A phenylalanine on a loop, flanked by leucine-rich helices, is the most distinctive residue of this site on an R3H domain-containing protein from Acidobacteriota. The binder is an 87-residue helical miniprotein. All structures and effects described here come from a predictive model and may not reflect real binding.

Target sequence: MSSWNTEAAIDAIGDFLDDLLDAAGFDLEFEISEGEVGVELISPDILVEFEGEDLPLLLENRGELLLALEQLTLEAIRTPHEERYRILFDADDYRLGRIEELQATARVAADKVRSTGIPFHFQPMTSRERRILHLALRDEPGVKSLSEGMAPQRHTVIHPA

Starting binder: GKEYTEEDLKEVEKEIDAMVAAGELKTEQEIANRRIYLIASVIAMKGVFKKLKKIKENEPENRKILIQRLVSTAKELYILIERAAYQ

The two are predicted to dock like this:
């Protein structure tokens, strides 16, 4: 039975990022927000937002550095797997835009499953992406979503319900 | 290798023992998989910071190499924790 402590997590995130960004020499600053931050579907408890001259490096190549910083931080502070959804890293609304893209894709895929009866398999994806899809689909009639496979092949499948 | 210390191992085993006591790890396989993940995490984190101190920042090629290292390390750890969570 794990216990989640938001204040302790915020402190640990800040300490790790200070050390990592200093060591890497990135011209990036961050701000940590707590509470009901403005990502309605995801509803993270903690939002980490970056700014600075190196923002283009952070966001290039589909945000791979942003996502890597998030993953490394979650590992460094020992975030339990089931609690990782509580923390979101973003910059310039990039993650928000990616979330909206996944939501739109989910709705189109659900429409196809409802009309054809054929299950829809997404490409392999992260647990956060699978969670976004499951939440986006929870109110969609006539379908259900399941995670199938093992990393790195694990993905969401939409089934007729 | 020398990527972690005896103190690191003690902390890993302490974390494992706590998870067992809490009923979060029940089988020898679950314990073994979690140990592998935790040790890999310690090695990866120490390795990242060691590499960062070694690479001189502000040169374009060094920044590309650094970013690629951070990204690849994050992906490797993601795979390990996902497999530990869904086996």
């Amino acid at each position: 039975m794990s216990s989640w402590n938001t204040e302790a997590a915020i402190d640990a995130i800040g300490d790790f990022l200070d050390d990592l960004l200093d060591a890497a020499g990135f011209d990036l600053e961050f701000e940590i927000s707590e509470g009901e931050v403005g990502v309605e579907l995801i509803s993270p408890d903690i939002l980490v937002e970056f700014e600075g001259e190196d923002l283009p490096l952070l966001l290039e190549n589909r945000g791979e550095l942003l996502l890597a910083l998030e993953q490394l931080t979650l590992e460094a502070i020992r975030t339990p797997h089931e609690e990782r959804y509580r923390i979101l890293f973003d910059a310039d609304d990039y993650r928000l835009g990616r979330i909206e893209e996944l939501q739109a894709t989910a709705r189109v895929a659900a429409d196809k499953v409802r009309s054809t009866g054929i299950p829809f398999h997404f490409q392999p994806m992260t647990s956060r992406e699978r969670r976004i899809l499951h939440l986006a689909l929870r109110d969609e009639p006539g379908v259900k979503s399941l995670s199938e496979g093992m990393a790195p092949q694990r993905h969401t499948v939409i089934h007729p319900a | 290798g020398k990527e972690y210390t005896e103190e690191d191992l003690k902390e890993v085993e302490k974390e494992i023992d706590a998870m067992v006591a809490a009923g979060e790890l029940k089988t020898e396989q679950e314990i073994a998989n979690r140990r592998i993940y935790l040790i890999a995490s310690v090695i990866a984190m120490k390795g990242v910071f060691k590499k960062l101190k070694k690479i001189k920042e502000n040169e374009p090629e060094n920044r590309k190499i650094l970013i690629q290292r951070l990204v690849s390390t994050a992906k490797e750890l993601y795979i390990l924790i996902e497999r530990a969570a869904y086996q």

The binder's third helix runs from the target's Phe26, past Leu65 and Leu72, to a polar patch around His81 and Arg130. Its second helix covers the target's Phe16 and Glu75. Mutations are always in the binder, and each variant is compared with its parent, the best design so far.

Carrying Tyr37Trp + Arg63Lys, the binder is predicted to bind no differently from the parent. Trp37 gives up tyrosine's hydrogen bond to the target's Glu75, while Lys63 keeps the salt bridge to the target's Asp54, suggesting that either cation serves there.

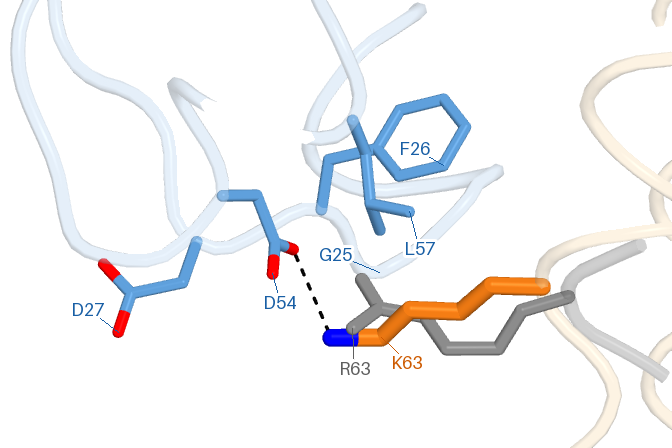
Arg63Lys near the target's Phe26, Asp54 and Leu57, with the old side chain gray, the new one orange and the target's residues blue. In every panel, a dashed line is a polar contact in that particular model; the text goes by what most predictions agree on, which may be fewer bonds.

Under Val71Ile + Glu82Lys, the interface is predicted to weaken. Ile71 touches the target's Glu64 and Ala68 as valine does. Lys82 loses glutamate's bonds to the target's His81, Ser127 and Arg130, and that arginine may repel it, though either mutation could be costly.

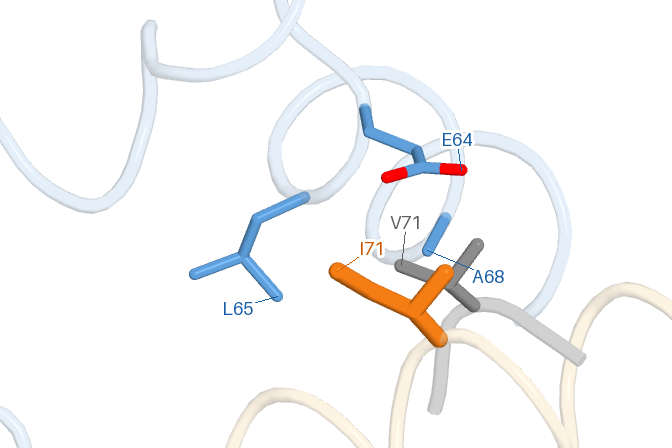
Val71Ile beside the target's Glu64, Leu65 and Ala68.

For the Glu15Lys + Glu24Asp + Tyr37Asp variant, predicted binding is weaker than the parent's. Lys15 loses the salt bridge to the target's Arg78, Asp24 leaves its Met1, and Asp37 leaves its Glu75. Both Lys15 and Asp37 replace a favorable pairing with a like charge, a plausible penalty.

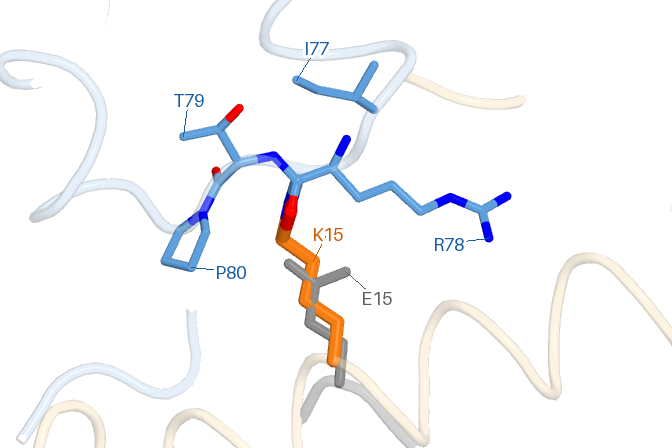
Glu15Lys near the target's Arg78, with the old binder laid onto the new pose.

Carrying Phe49Met + Asn58Val + Glu82Leu, the binder is expected to be far weaker than the parent. The model cannot place it reliably. The changes remove a ring from the target's Phe16 and Leu20 and a charge from its Arg130, but no single cause can be assigned.

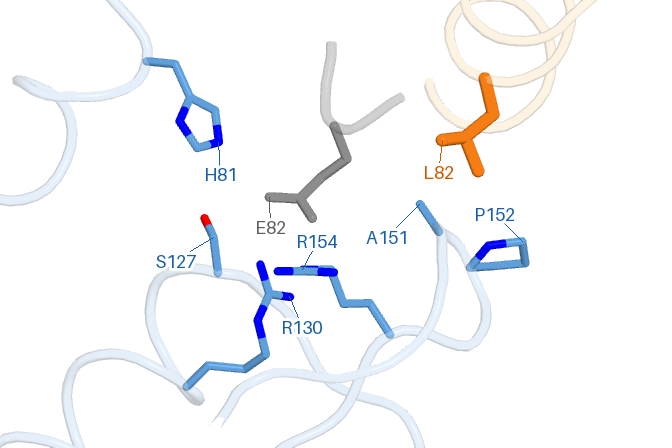
Glu82Leu near the target's His81, Ser127 and Arg130, with the variant laid onto the earlier design's pose.

Under Tyr37Trp + Arg63Lys + Ala74Glu, the modelled interface becomes much weaker. The first two mutations are neutral as a pair, which implicates Ala74Glu. Alanine sits against the target's Ala68, Gln71 and Leu72, and glutamate probably forces bulk and charge into that tight, largely nonpolar space.

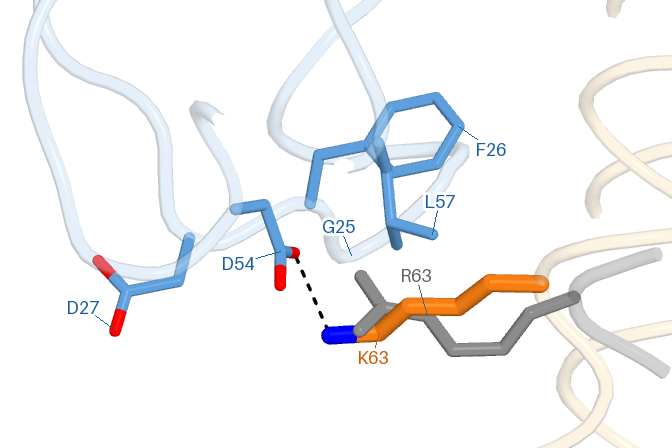
Arg63Lys beside the target's Phe26, Asp54 and Leu57.

The Arg69Met + Leu70Phe variant is expected to bind more strongly than the parent. Neither side chain at binder position 69 holds a contact. Phe70 keeps leucine's contacts with the target's Phe26, Leu65 and Leu72 and also reaches Leu20, Ala24 and Leu69. A better-filled hydrophobic pocket is the likely reason, although the mutations are not separated. This variant becomes the parent.

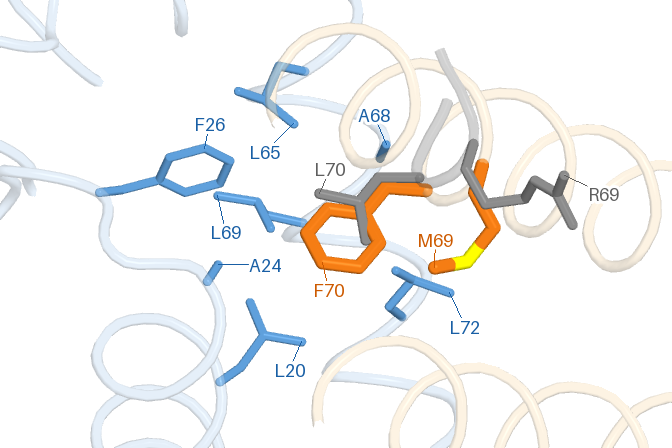
Leu70Phe and Arg69Met, shown with the target's Leu20, Phe26, Leu65 and Leu72.

Carrying Glu57Met + Phe70Ala + Leu77Ile, the binder is predicted to bind far more weakly. Ala70 only grazes the pocket that the ring fills, whereas Met57 stays off the target and Ile77 still meets its Glu75. The emptied pocket is the likeliest cause.

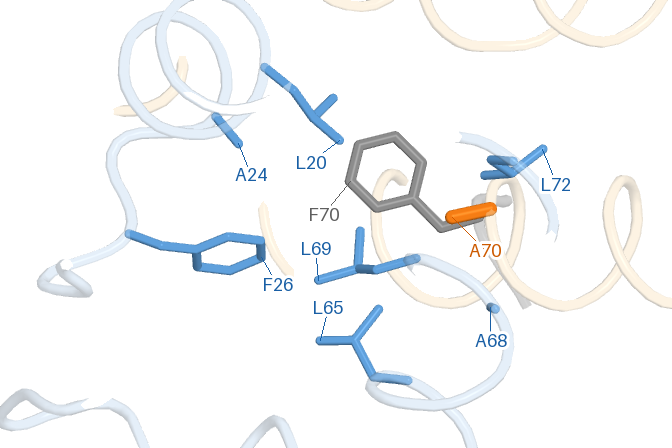
Phe70Ala among the target's Leu20, Phe26, Leu65 and Leu72.

Under Arg83Phe, the interface is predicted to be neither stronger nor weaker. Arginine lies against the target's Met150 and Ala151 and bonds to the latter's backbone, while phenylalanine merely brushes them. This edge contact seems dispensable.

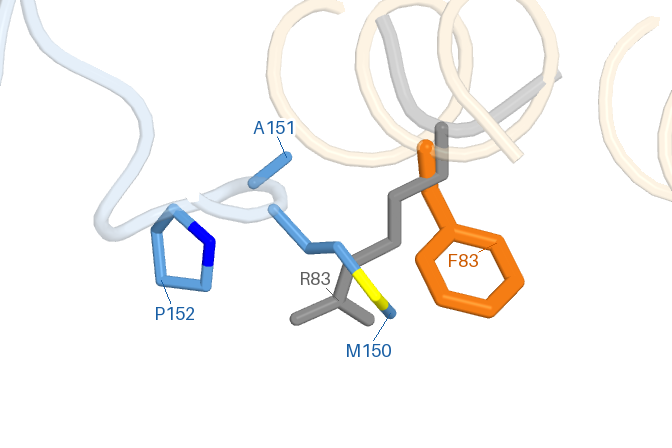
Arg83Phe beside the target's Met150, Ala151 and Pro152.

For Leu66Thr + Leu77Met + Glu82Leu, computed binding is on par with the parent's. Thr66 shifts from the target's Ala24 to its Phe26, and Met77 stays on its Glu75. Leu82 abandons the bonds to the target's His81, Ser127 and Arg130, so these appear inessential here, unless other changes compensate.

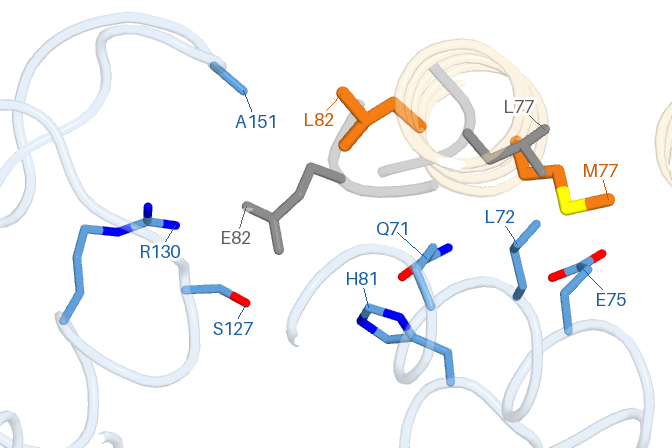
Glu82Leu and Leu77Met, shown with the target's Glu75, His81, Ser127 and Arg130.

Carrying Phe49Tyr + Phe70Ile + Tyr86Asn, the binder is expected to be weaker than the parent. Tyr49 stays on the target's Phe16, but Ile70 retains only Phe26 from the pocket, and Asn86 loses tyrosine's packing against the target's His81 and Arg154. Either smaller side chain could be responsible.

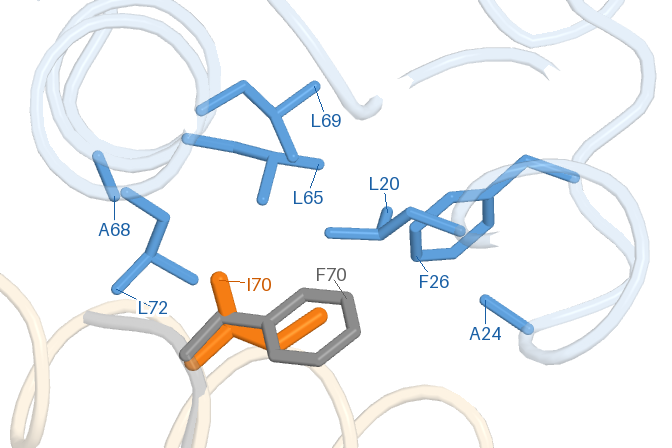
Phe70Ile among the target's Leu20, Phe26, Leu65 and Leu72.

Under Phe70Trp + Leu77Tyr + Tyr86Glu, the predicted interface weakens greatly. No reliable binding mode emerges. Tryptophan may overfill the pocket by the target's Phe26, but the added bulk by its Glu75 and the lost ring by its His81 are also suspects.

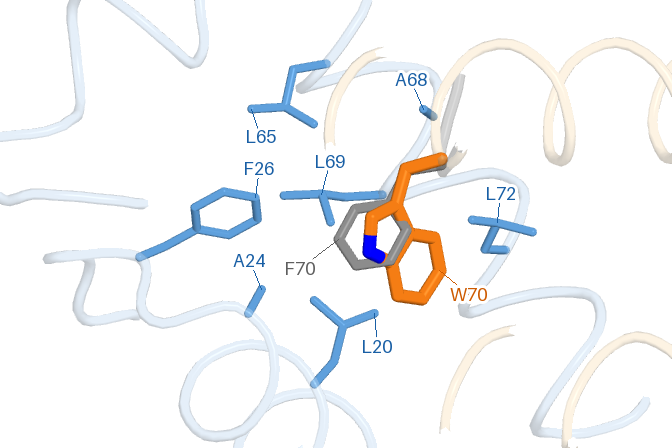
Phe70Trp among the target's Leu20, Phe26, Leu65 and Leu72.

The Val71Ile variant is expected to bind more weakly than the parent. Isoleucine adds the target's Leu65 to valine's contact with Glu64, yet hydrogen bonds to the target's Gly25 and Arg84 disappear elsewhere. The extra carbon may nudge the helix, which could also contribute to the earlier loss with Val71Ile + Glu82Lys.

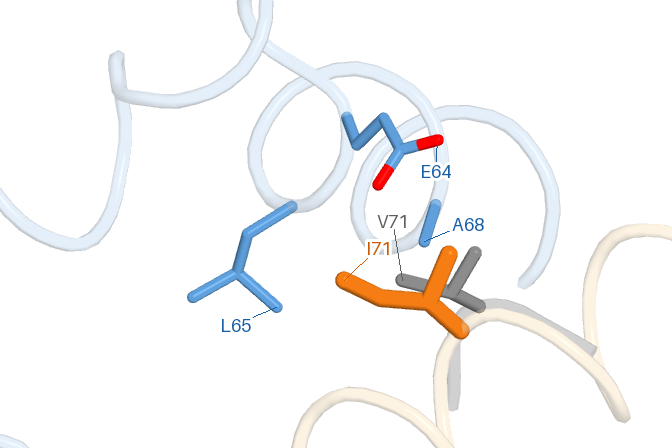
Val71Ile against the target's Glu64, Leu65 and Ala68.

Carrying Phe49Tyr, the binder is predicted to bind more strongly than the parent. Both rings rest on the target's Phe16, and the hydroxyl shows no bond to the target, so the contacts do not explain the gain. It does suggest that the loss in the earlier variant containing Tyr49 comes from the accompanying mutations. This variant becomes the parent.

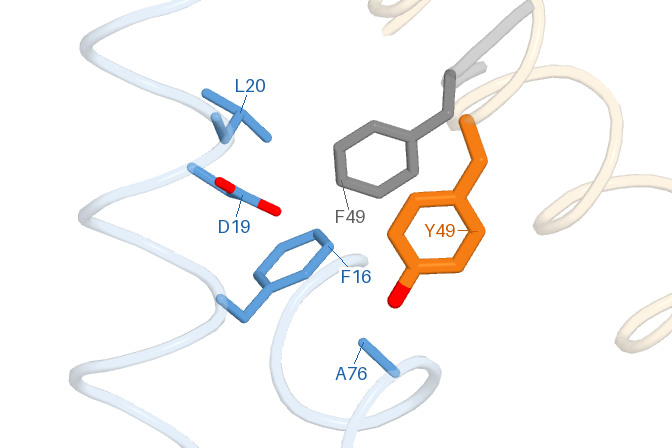
Phe49Tyr near the target's Phe16, Asp19, Leu20 and Ala76.

Under Val12Ile + Met45Glu + Phe70Ile, the modelled interface is about as strong as before. Ile12 stays off the target. Glu45 keeps the target's Ala76 but loses methionine's contacts with Phe16, Leu72 and Glu75, while Ile70 holds Phe26 and Leu65. New contacts from the binder's Ser41 and Ala44 may compensate, and the ring at position 70 is evidently replaceable in this setting.

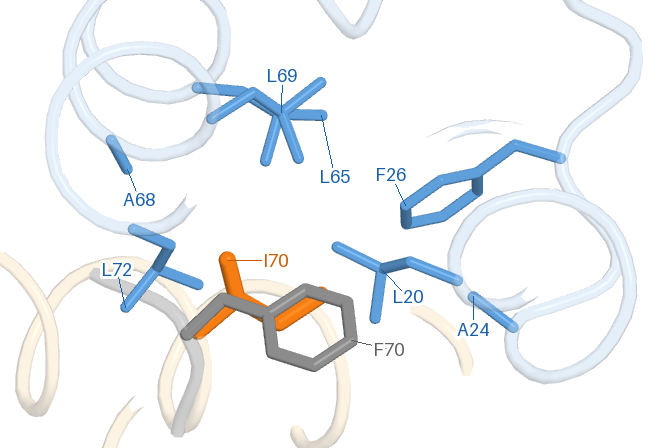
Phe70Ile near the target's Phe26, Leu65 and Leu72.

For Met45Glu alone, predicted binding is on par with the parent's. Glutamate only skims the target's Phe16 and Ala76. The binder's Ser41 again bonds to the backbone of the target's Glu75, and its Ala44 meets Leu72 and Glu75, so the second helix seems to resettle at little cost.

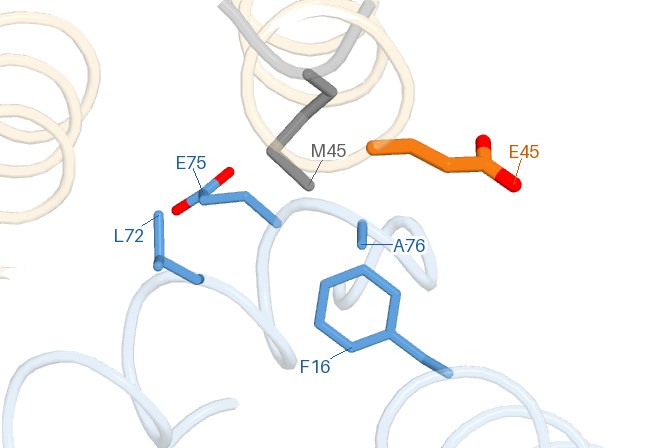
Met45Glu near the target's Phe16, Leu72, Glu75 and Ala76.

Carrying Ile55Phe + Arg63Trp + Thr73Phe, the binder is expected to be far weaker than the parent. The model finds no dependable placement. Tryptophan cannot replace the salt bridge to the target's Asp54, and new rings by its Ala23 and Leu72 may crowd the interface, but these effects cannot be separated.

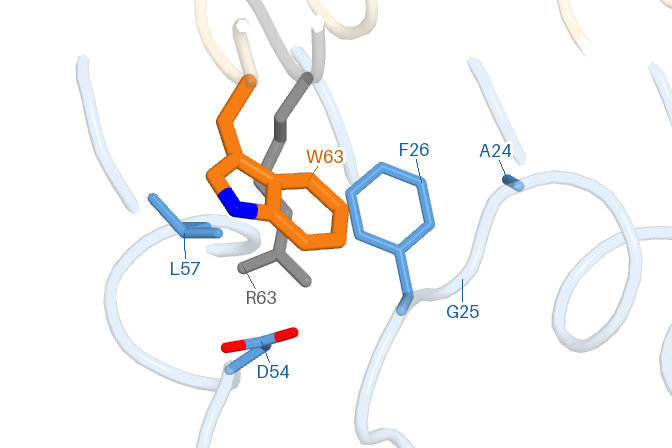
Arg63Trp beside the target's Gly25, Phe26, Asp54 and Leu57.

Under Met45Glu + Lys51Leu + Glu59Pro, the interface is predicted to strengthen. Glu45 now forms a salt bridge with the target's Arg78, and Leu51 reaches its Leu72, where lysine holds no contact. Pro59 stays off the target. The binder's Tyr37 trades the target's Glu75 for backbone bonds to Thr79 and His81, and the binder's Arg34 pairs with the target's Glu82. Since Met45Glu is neutral alone, Leu51, Pro59 or both probably help the second helix settle this way. This variant becomes the parent.

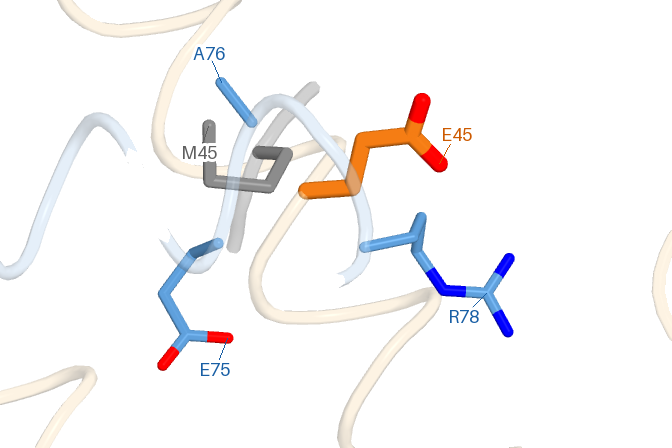
Met45Glu near the target's Ala76 and Arg78, with the old binder laid onto the new pose.

The Glu45Gln variant is expected to bind more weakly than the parent. Glutamine still lies against the target's Arg78 and bonds to the backbone of its Ala76, but the salt bridge goes, as does the binder's Ser41 bond to that arginine. With side-chain size nearly unchanged, the charge appears to matter in this arrangement.

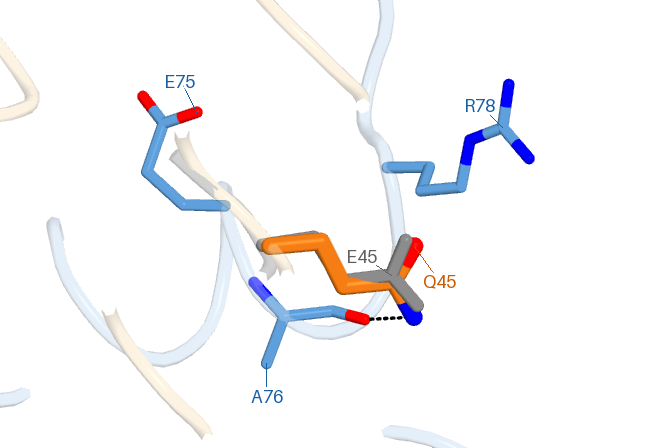
Glu45Gln beside the target's Glu75, Ala76 and Arg78.

The best design overall carries Met45Glu + Phe49Tyr + Lys51Leu + Glu59Pro + Arg69Met + Leu70Phe. It is predicted to bind far better than the starting design, with a confidently modelled interface.

Final binder: GKEYTEEDLKEVEKEIDAMVAAGELKTEQEIANRRIYLIASVIAEKGVYKLLKKIKENPPENRKILIQMFVSTAKELYILIERAAYQ

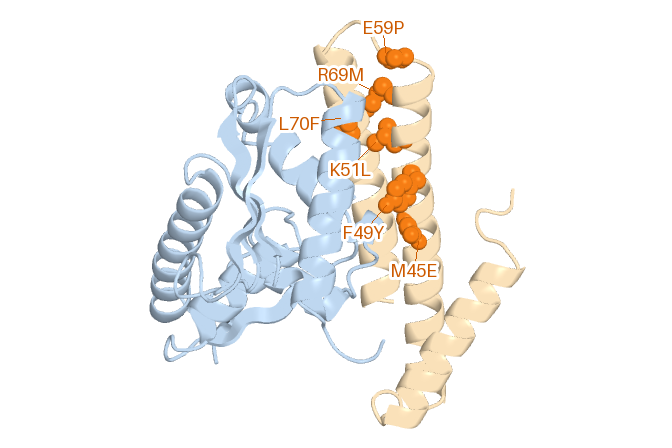
The final complex, with the target pale blue, the binder pale orange and the side chains that differ from the start as orange spheres.

The predictions favor a hydrophobic center with complementary charges around it. Binder position 70 wants a sizeable nonpolar side chain in the pocket of the target's Leu20, Phe26, Leu65 and Leu72. Phenylalanine appears in the best design and isoleucine is sometimes tolerated, while alanine and tryptophan occur only in much poorer variants. Nearby, the binder is best kept compact, with alanine rather than glutamate at 74 and valine rather than isoleucine at 71.

On the binder's second helix, the predictions favor tyrosine at 49 against the target's Phe16, and leucine at 51 against its Leu72 together with glutamate at 45 facing its Arg78. Either arginine or lysine at binder position 63 suits the target's Asp54. The polar bonds from binder positions 82 and 83 look more negotiable. What to avoid, judging from combined mutations, is positive charge facing the target's Arg78 or Arg130, and several new bulky rings at once.